# Changing a nanobody's side chains against an ACB domain

A glutamate on one of the target's helices, touched by four residues of the starting binder's CDR2, is the landmark of this site. The target is an ACB domain-containing protein from Ecdysozoa, possibly just one domain of it, and the binder is a nanobody.

Target sequence: MGSAVEEAFEKSAADVRNLKSRPTDSELLEVYGLYKQATVGDNNEDAPRFLEFKAKSKWSAWKSYEGISKEEAMQKYTEKVQELVKKYGLT

Starting nanobody: EVQLVESGGGLVQPGGSLRLSCAASGFTFGGVFMSWVRQAPGKGLEWVSYISNRGYVTNYADSVKGRFTISRDNSKNTLYLQMNSLRAEDTASYYCAREDDPFGELDVWGQGTLVTVSS

Numbering runs sequentially along each chain, without an antibody scheme. All structures and binding effects here are computed, and none has been tested experimentally. Each trial changes one binder residue in the parent, meaning the best design so far.

## Trial 1: position 54

Changing arginine 54 to lysine in CDR2 is predicted to strengthen binding. Both residues form a salt bridge with target Glu6 and a backbone hydrogen bond to Glu10. Packing shifts from Glu6 to Glu10, which hardly explains the gain. Lys54 is carried forward.

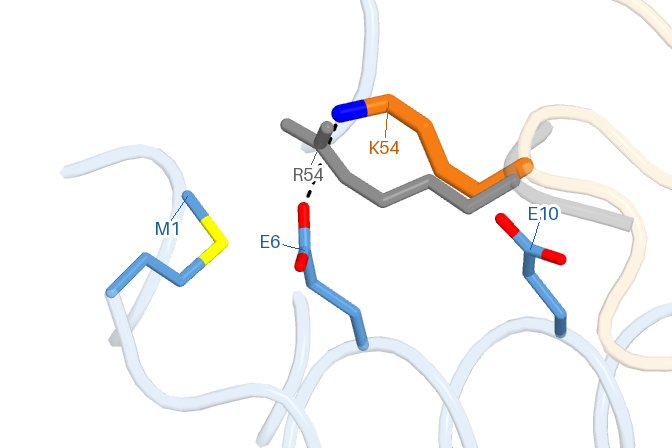
Arginine 54 to lysine near target Glu6 and Glu10, with the old side chain gray, the new one orange and target residues blue. Dashes in these pictures mark polar contacts in a single prediction; the description keeps to bonds found in a majority of the models.

## Trial 2: position 56

For this binder, tyrosine 56 to aspartate in CDR2 greatly hinders predicted binding. Tyr56 lies against target Glu6, Glu7 and Glu10, whereas the variant has no reliable pose. A carboxylate among three glutamates is probably repelled.

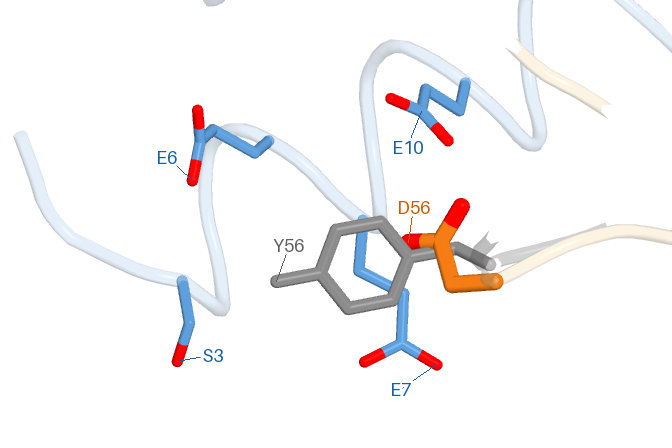
Tyrosine 56 to aspartate, laid onto the parent's pose near target Glu6, Glu7 and Glu10.

## Trial 3: position 52

One would expect the serine 52 to aspartate variant to bind far more weakly than the parent. This CDR2 serine touches and hydrogen-bonds to target Glu10. Aspartate yields no trustworthy placement, plausibly because it swaps a donor for a like charge.

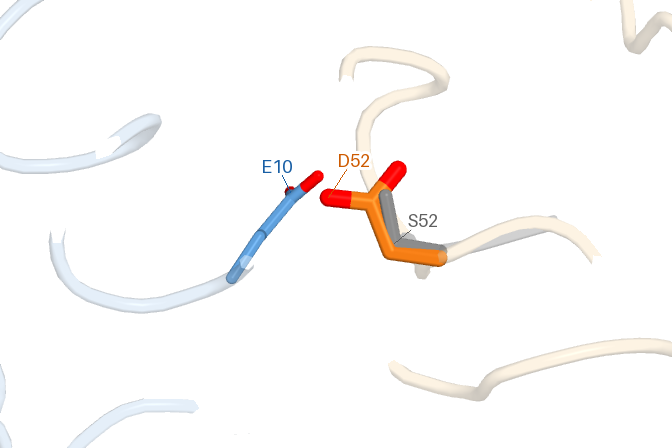
Serine 52 to aspartate, overlaid on the parent's pose beside target Glu10.

## Trial 4: position 52

My prediction is that serine 52 to alanine weakens binding. Alanine still touches target Glu10 but cannot make the side-chain hydrogen bond, suggesting that the hydroxyl matters. Binder Val57 gains a backbone hydrogen bond to Glu10 but leaves target Ala14, and binder Asn53 loses its packing against Glu10.

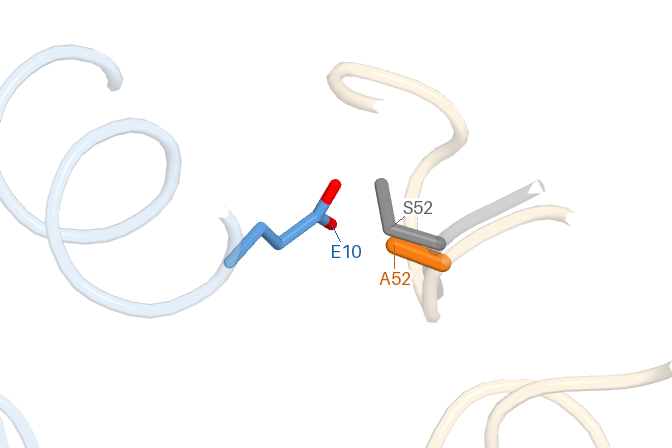
Serine 52 to alanine beside target Glu10.

## Trial 5: position 99

Glutamate 99 to leucine in CDR3 greatly helps modeled binding. A salt bridge with target Arg17 gives way to packing against it. Binder Gly31 and Asn53 gain hydrogen bonds to target Tyr35, while binder Asp101 loses a salt bridge with target Lys58.

Arginine offers a hydrocarbon stem and a flat face as well as charge, and covering these may repay more than an ion pair that must shed water. Leu99 joins the parent.

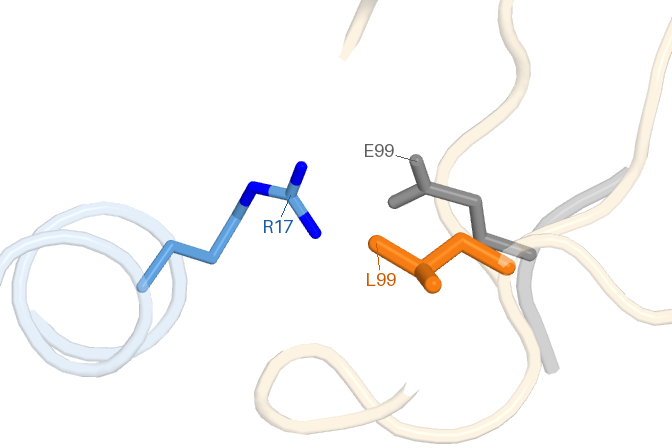
Glutamate 99 to leucine beside target Arg17.

## Trial 6: position 54

One would expect the lysine 54 to arginine variant to bind about as tightly as the parent. Both make the same contacts with target Glu6 and Glu10. Lysine's earlier advantage therefore seems to depend on context, but Lys54 stays.

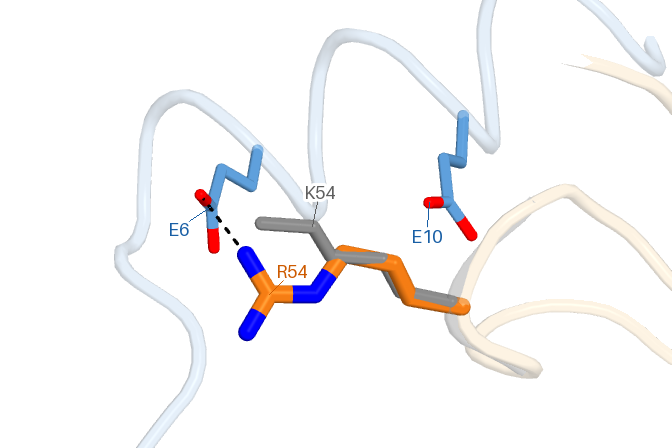
Lysine 54 to arginine near target Glu6 and Glu10.

## Trial 7: position 100

I predict that aspartate 100 to valine in CDR3 weakens binding severely. The salt bridge with target Lys36 disappears, and valine only grazes Tyr35. Unlike at position 99, the lost charge is replaced by almost no packing, which may explain the difference.

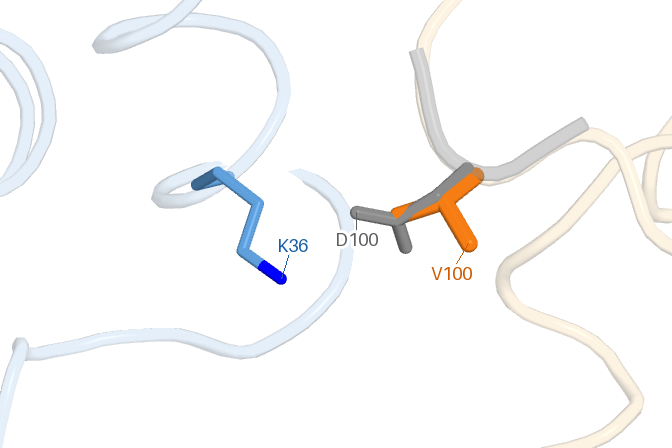
Aspartate 100 to valine near target Lys36.

## Trial 8: position 54

In the models, lysine 54 to asparagine hinders binding. Asparagine keeps the backbone hydrogen bond to target Glu10 and adds another, but the salt bridge and packing with Glu6 are gone. A long, positive side chain seems better suited to this acidic patch.

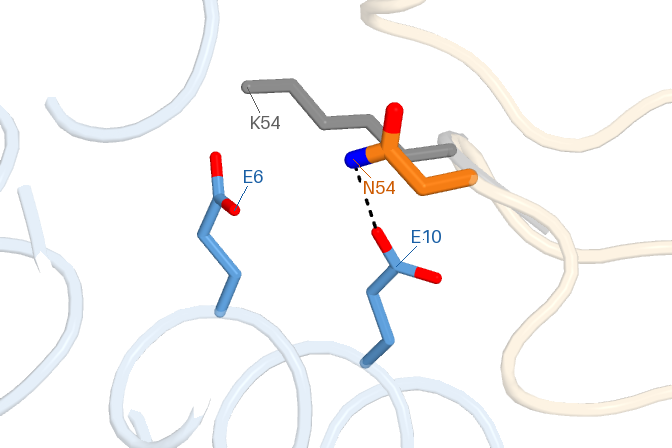
Lysine 54 to asparagine near target Glu6 and Glu10.

## Trial 9: position 57

The valine 57 to glutamate variant is expected to bind much more weakly. This CDR2 residue keeps its contacts with target Lys11 and Ala14 and now also presses against Glu10. Repulsion from Glu10 is a likely cause, with no salt bridge to Lys11 to compensate.

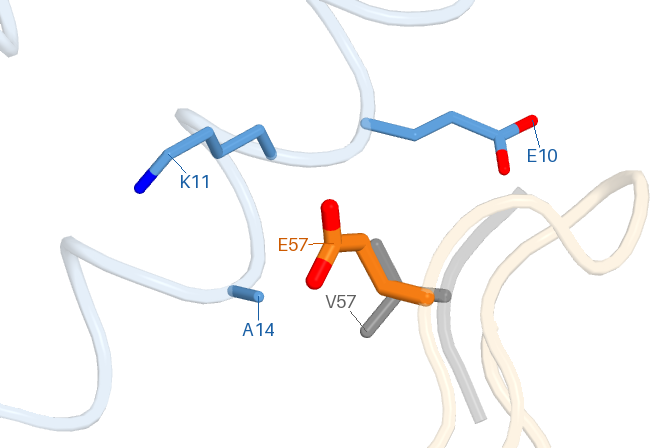
Valine 57 to glutamate near target Glu10, Lys11 and Ala14.

## Trial 10: position 28

My prediction is that threonine 28 to serine in CDR1 leaves binding essentially unchanged. Threonine only brushes target Thr39, and serine makes no lasting contact, so there seems little to lose. The parent keeps Thr28.

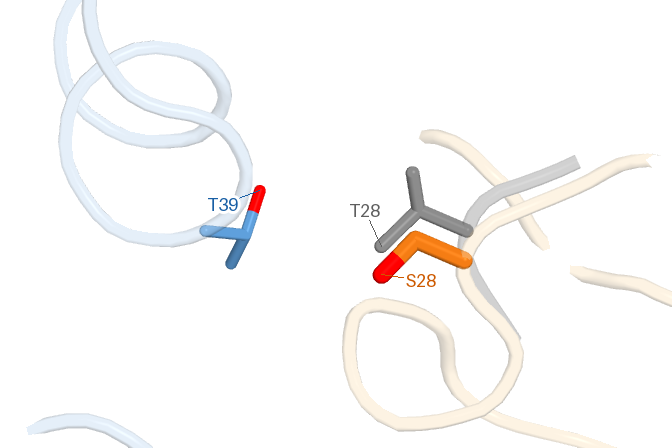
Threonine 28 to serine near target Thr39.

## Trial 11: position 33

For this binder, phenylalanine 33 to tyrosine in CDR1 badly hinders predicted binding. The phenyl ring rests on target Ala13 and Ala14, while the variant has no dependable pose. That small nonpolar surface may offer neither room nor a partner for a hydroxyl.

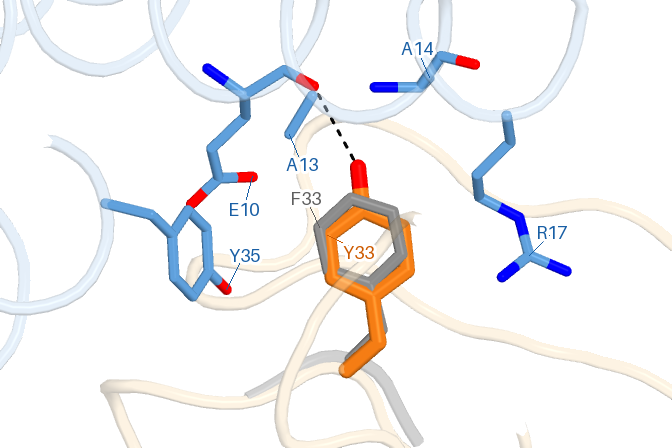
Phenylalanine 33 to tyrosine near target Ala13, Ala14 and Arg17.

## Trial 12: position 103

One would expect the phenylalanine 103 to methionine variant to bind about as well as the parent. At this CDR3 position, methionine retains target Val16, Pro23 and Leu28, losing only Arg22. The patch apparently accepts either large hydrophobic group. Phe103 stays.

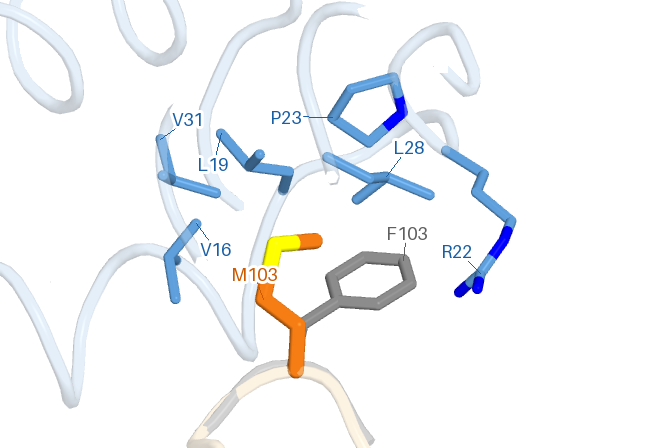
Phenylalanine 103 to methionine among target Val16, Arg22, Pro23 and Leu28.

## Trial 13: position 99

I predict that leucine 99 to tyrosine strengthens binding. Tyrosine preserves the packing against target Arg17 and adds a hydrogen bond to it. Binder Tyr50 and Pro102 also come to rest on Arg17, so the gain may reflect a more complete enclosure of the arginine. Tyr99 is carried forward.

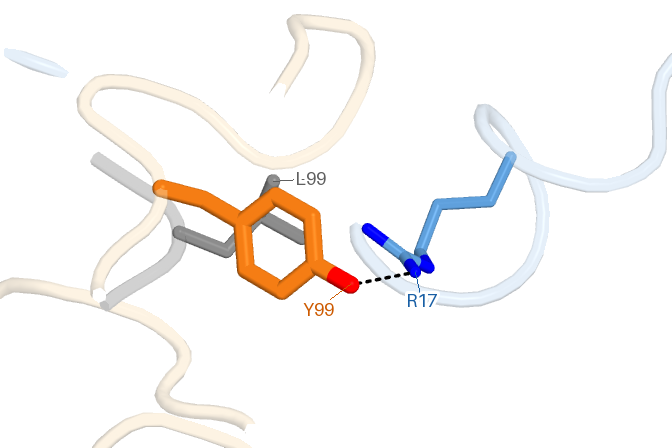
Leucine 99 to tyrosine beside target Arg17.

## Trial 14: position 99

Tyrosine 99 to tryptophan greatly hinders modeled binding. The indole still lies against target Arg17, but the hydrogen bond is lost. Leucine also lacks that bond and fares well, so tryptophan's bulk or shape probably contributes.

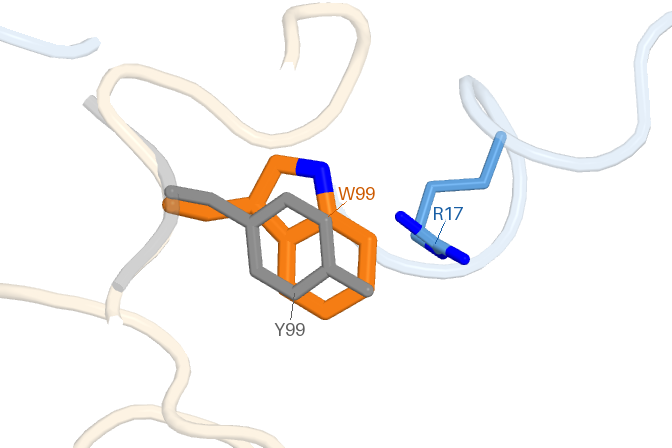
Tyrosine 99 to tryptophan beside target Arg17.

## Trial 15: position 102

One would expect the proline 102 to threonine variant to bind far more weakly. This CDR3 proline contacts target Ala13, Arg17 and Tyr35, with a backbone hydrogen bond to Arg17, whereas threonine touches only Tyr32. Binder Phe103 also slips from target Val16 and Arg22 toward Ala13. Despite a new salt bridge from binder Asp101 to target Lys36, the loop seems to need proline's shape.

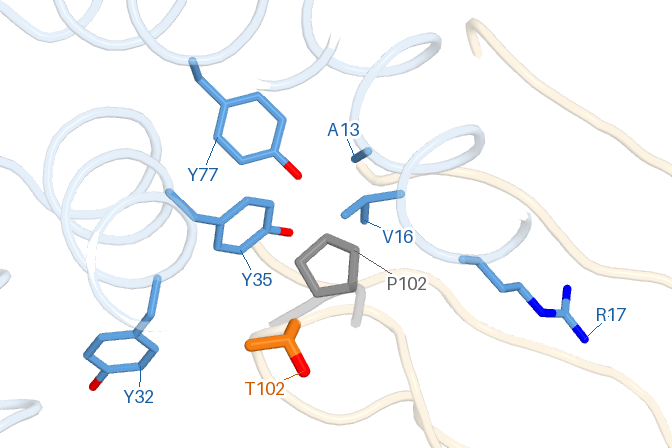
Proline 102 to threonine near target Ala13, Arg17, Tyr32 and Tyr35.

## Trial 16: position 56

My prediction is that tyrosine 56 to arginine strengthens binding. Arginine keeps the packing against target Glu7 and Glu10 and the backbone hydrogen bond, and adds salt bridges with Glu6 and Glu10. Binder Gly55 gains a backbone hydrogen bond to Glu10, although binder Lys54 loses its Glu6 bridge and Asn53 its bond to target Tyr35.

Together with the aspartate result, this points to charge complementarity. Arg56 joins the parent.

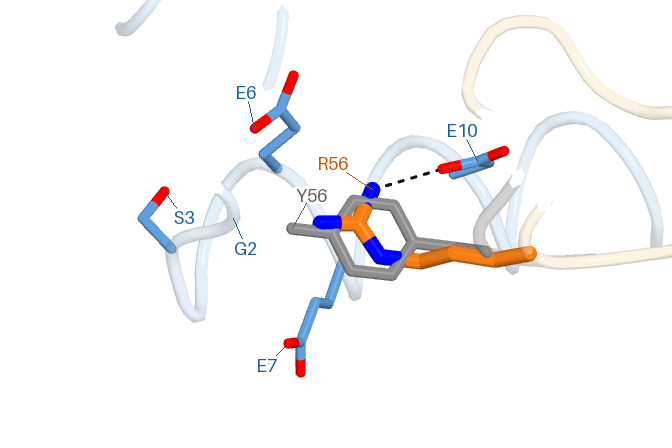
Tyrosine 56 to arginine near target Glu6, Glu7 and Glu10.

## Trial 17: position 52

On this parent, serine 52 to aspartate again greatly hinders predicted binding. Serine's hydrogen bond to target Glu10 gives way to a complex with no reliable pose. The added positive charge at binder position 56 apparently cannot offset an acid here.

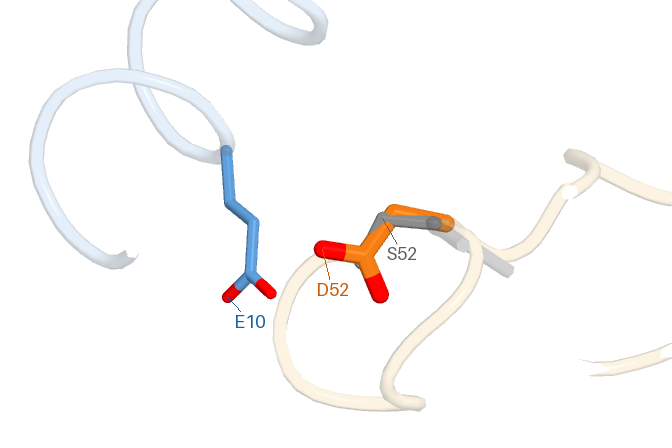
Serine 52 to aspartate, superimposed on the parent's pose beside target Glu10.

## Trial 18: position 101

The aspartate 101 to asparagine variant is expected to bind about as tightly as the parent. Both side chains lie against target Tyr32, and this CDR3 aspartate no longer has a salt bridge to lose, so its charge looks dispensable. Asp101 stays.

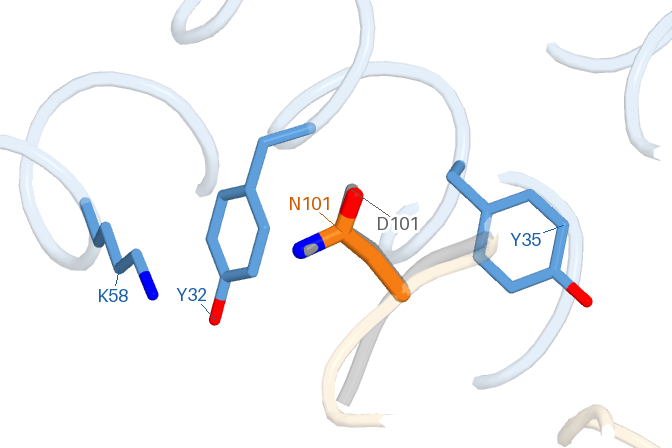
Aspartate 101 to asparagine near target Tyr32, Tyr35 and Lys58.

## Trial 19: position 57

I predict that valine 57 to tyrosine leaves binding about the same. Tyrosine extends the contact from target Ala14 to Glu10 and Lys11, and binder Arg56 gains a salt bridge with target Glu7. The contacts do not explain why this brings no benefit. Val57 stays.

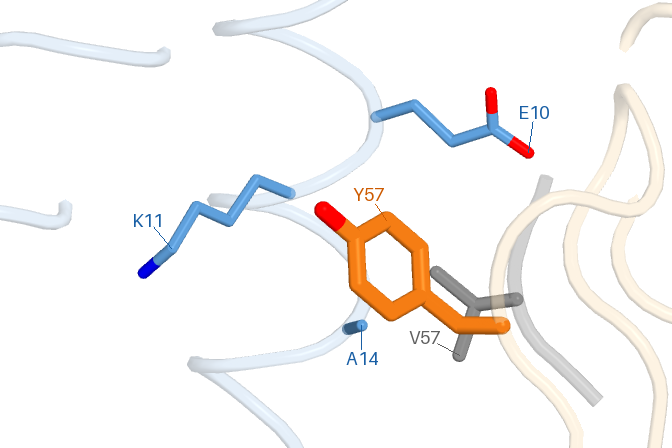
Valine 57 to tyrosine near target Glu10, Lys11 and Ala14.

## What this target wants

The best design comes from trial 16 and carries Lys54, Arg56 and Tyr99. It has a confidently modeled interface and is predicted to bind far better than the starting nanobody.

Final nanobody: EVQLVESGGGLVQPGGSLRLSCAASGFTFGGVFMSWVRQAPGKGLEWVSYISNKGRVTNYADSVKGRFTISRDNSKNTLYLQMNSLRAEDTASYYCARYDDPFGELDVWGQGTLVTVSS

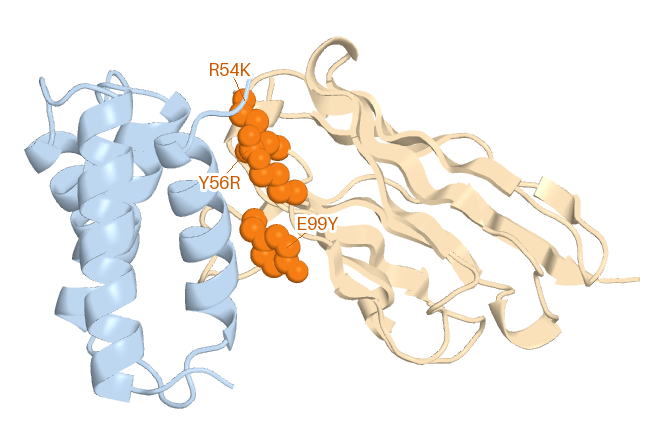
The final complex, with the target pale blue, the binder pale orange and side chains that differ from the start as orange spheres.

Facing target Glu6, Glu7 and Glu10, the predictions favor a CDR2 with serine's hydroxyl at 52, lysine or arginine at 54, and arginine at 56. Around target Arg17, they favor tyrosine at binder position 99 and proline at 102. They also favor keeping binder Phe33 on the target's two alanines, Asp100 paired with target Lys36, and a large hydrophobic residue at 103 against target Val16, Pro23 and Leu28.

Binder positions 28 and 101 tolerate the conservative changes tried, and 57 accepts valine or tyrosine. The predictions argue against acids at 52, 56 or 57, an added hydroxyl on Phe33, and glutamate or tryptophan at 99.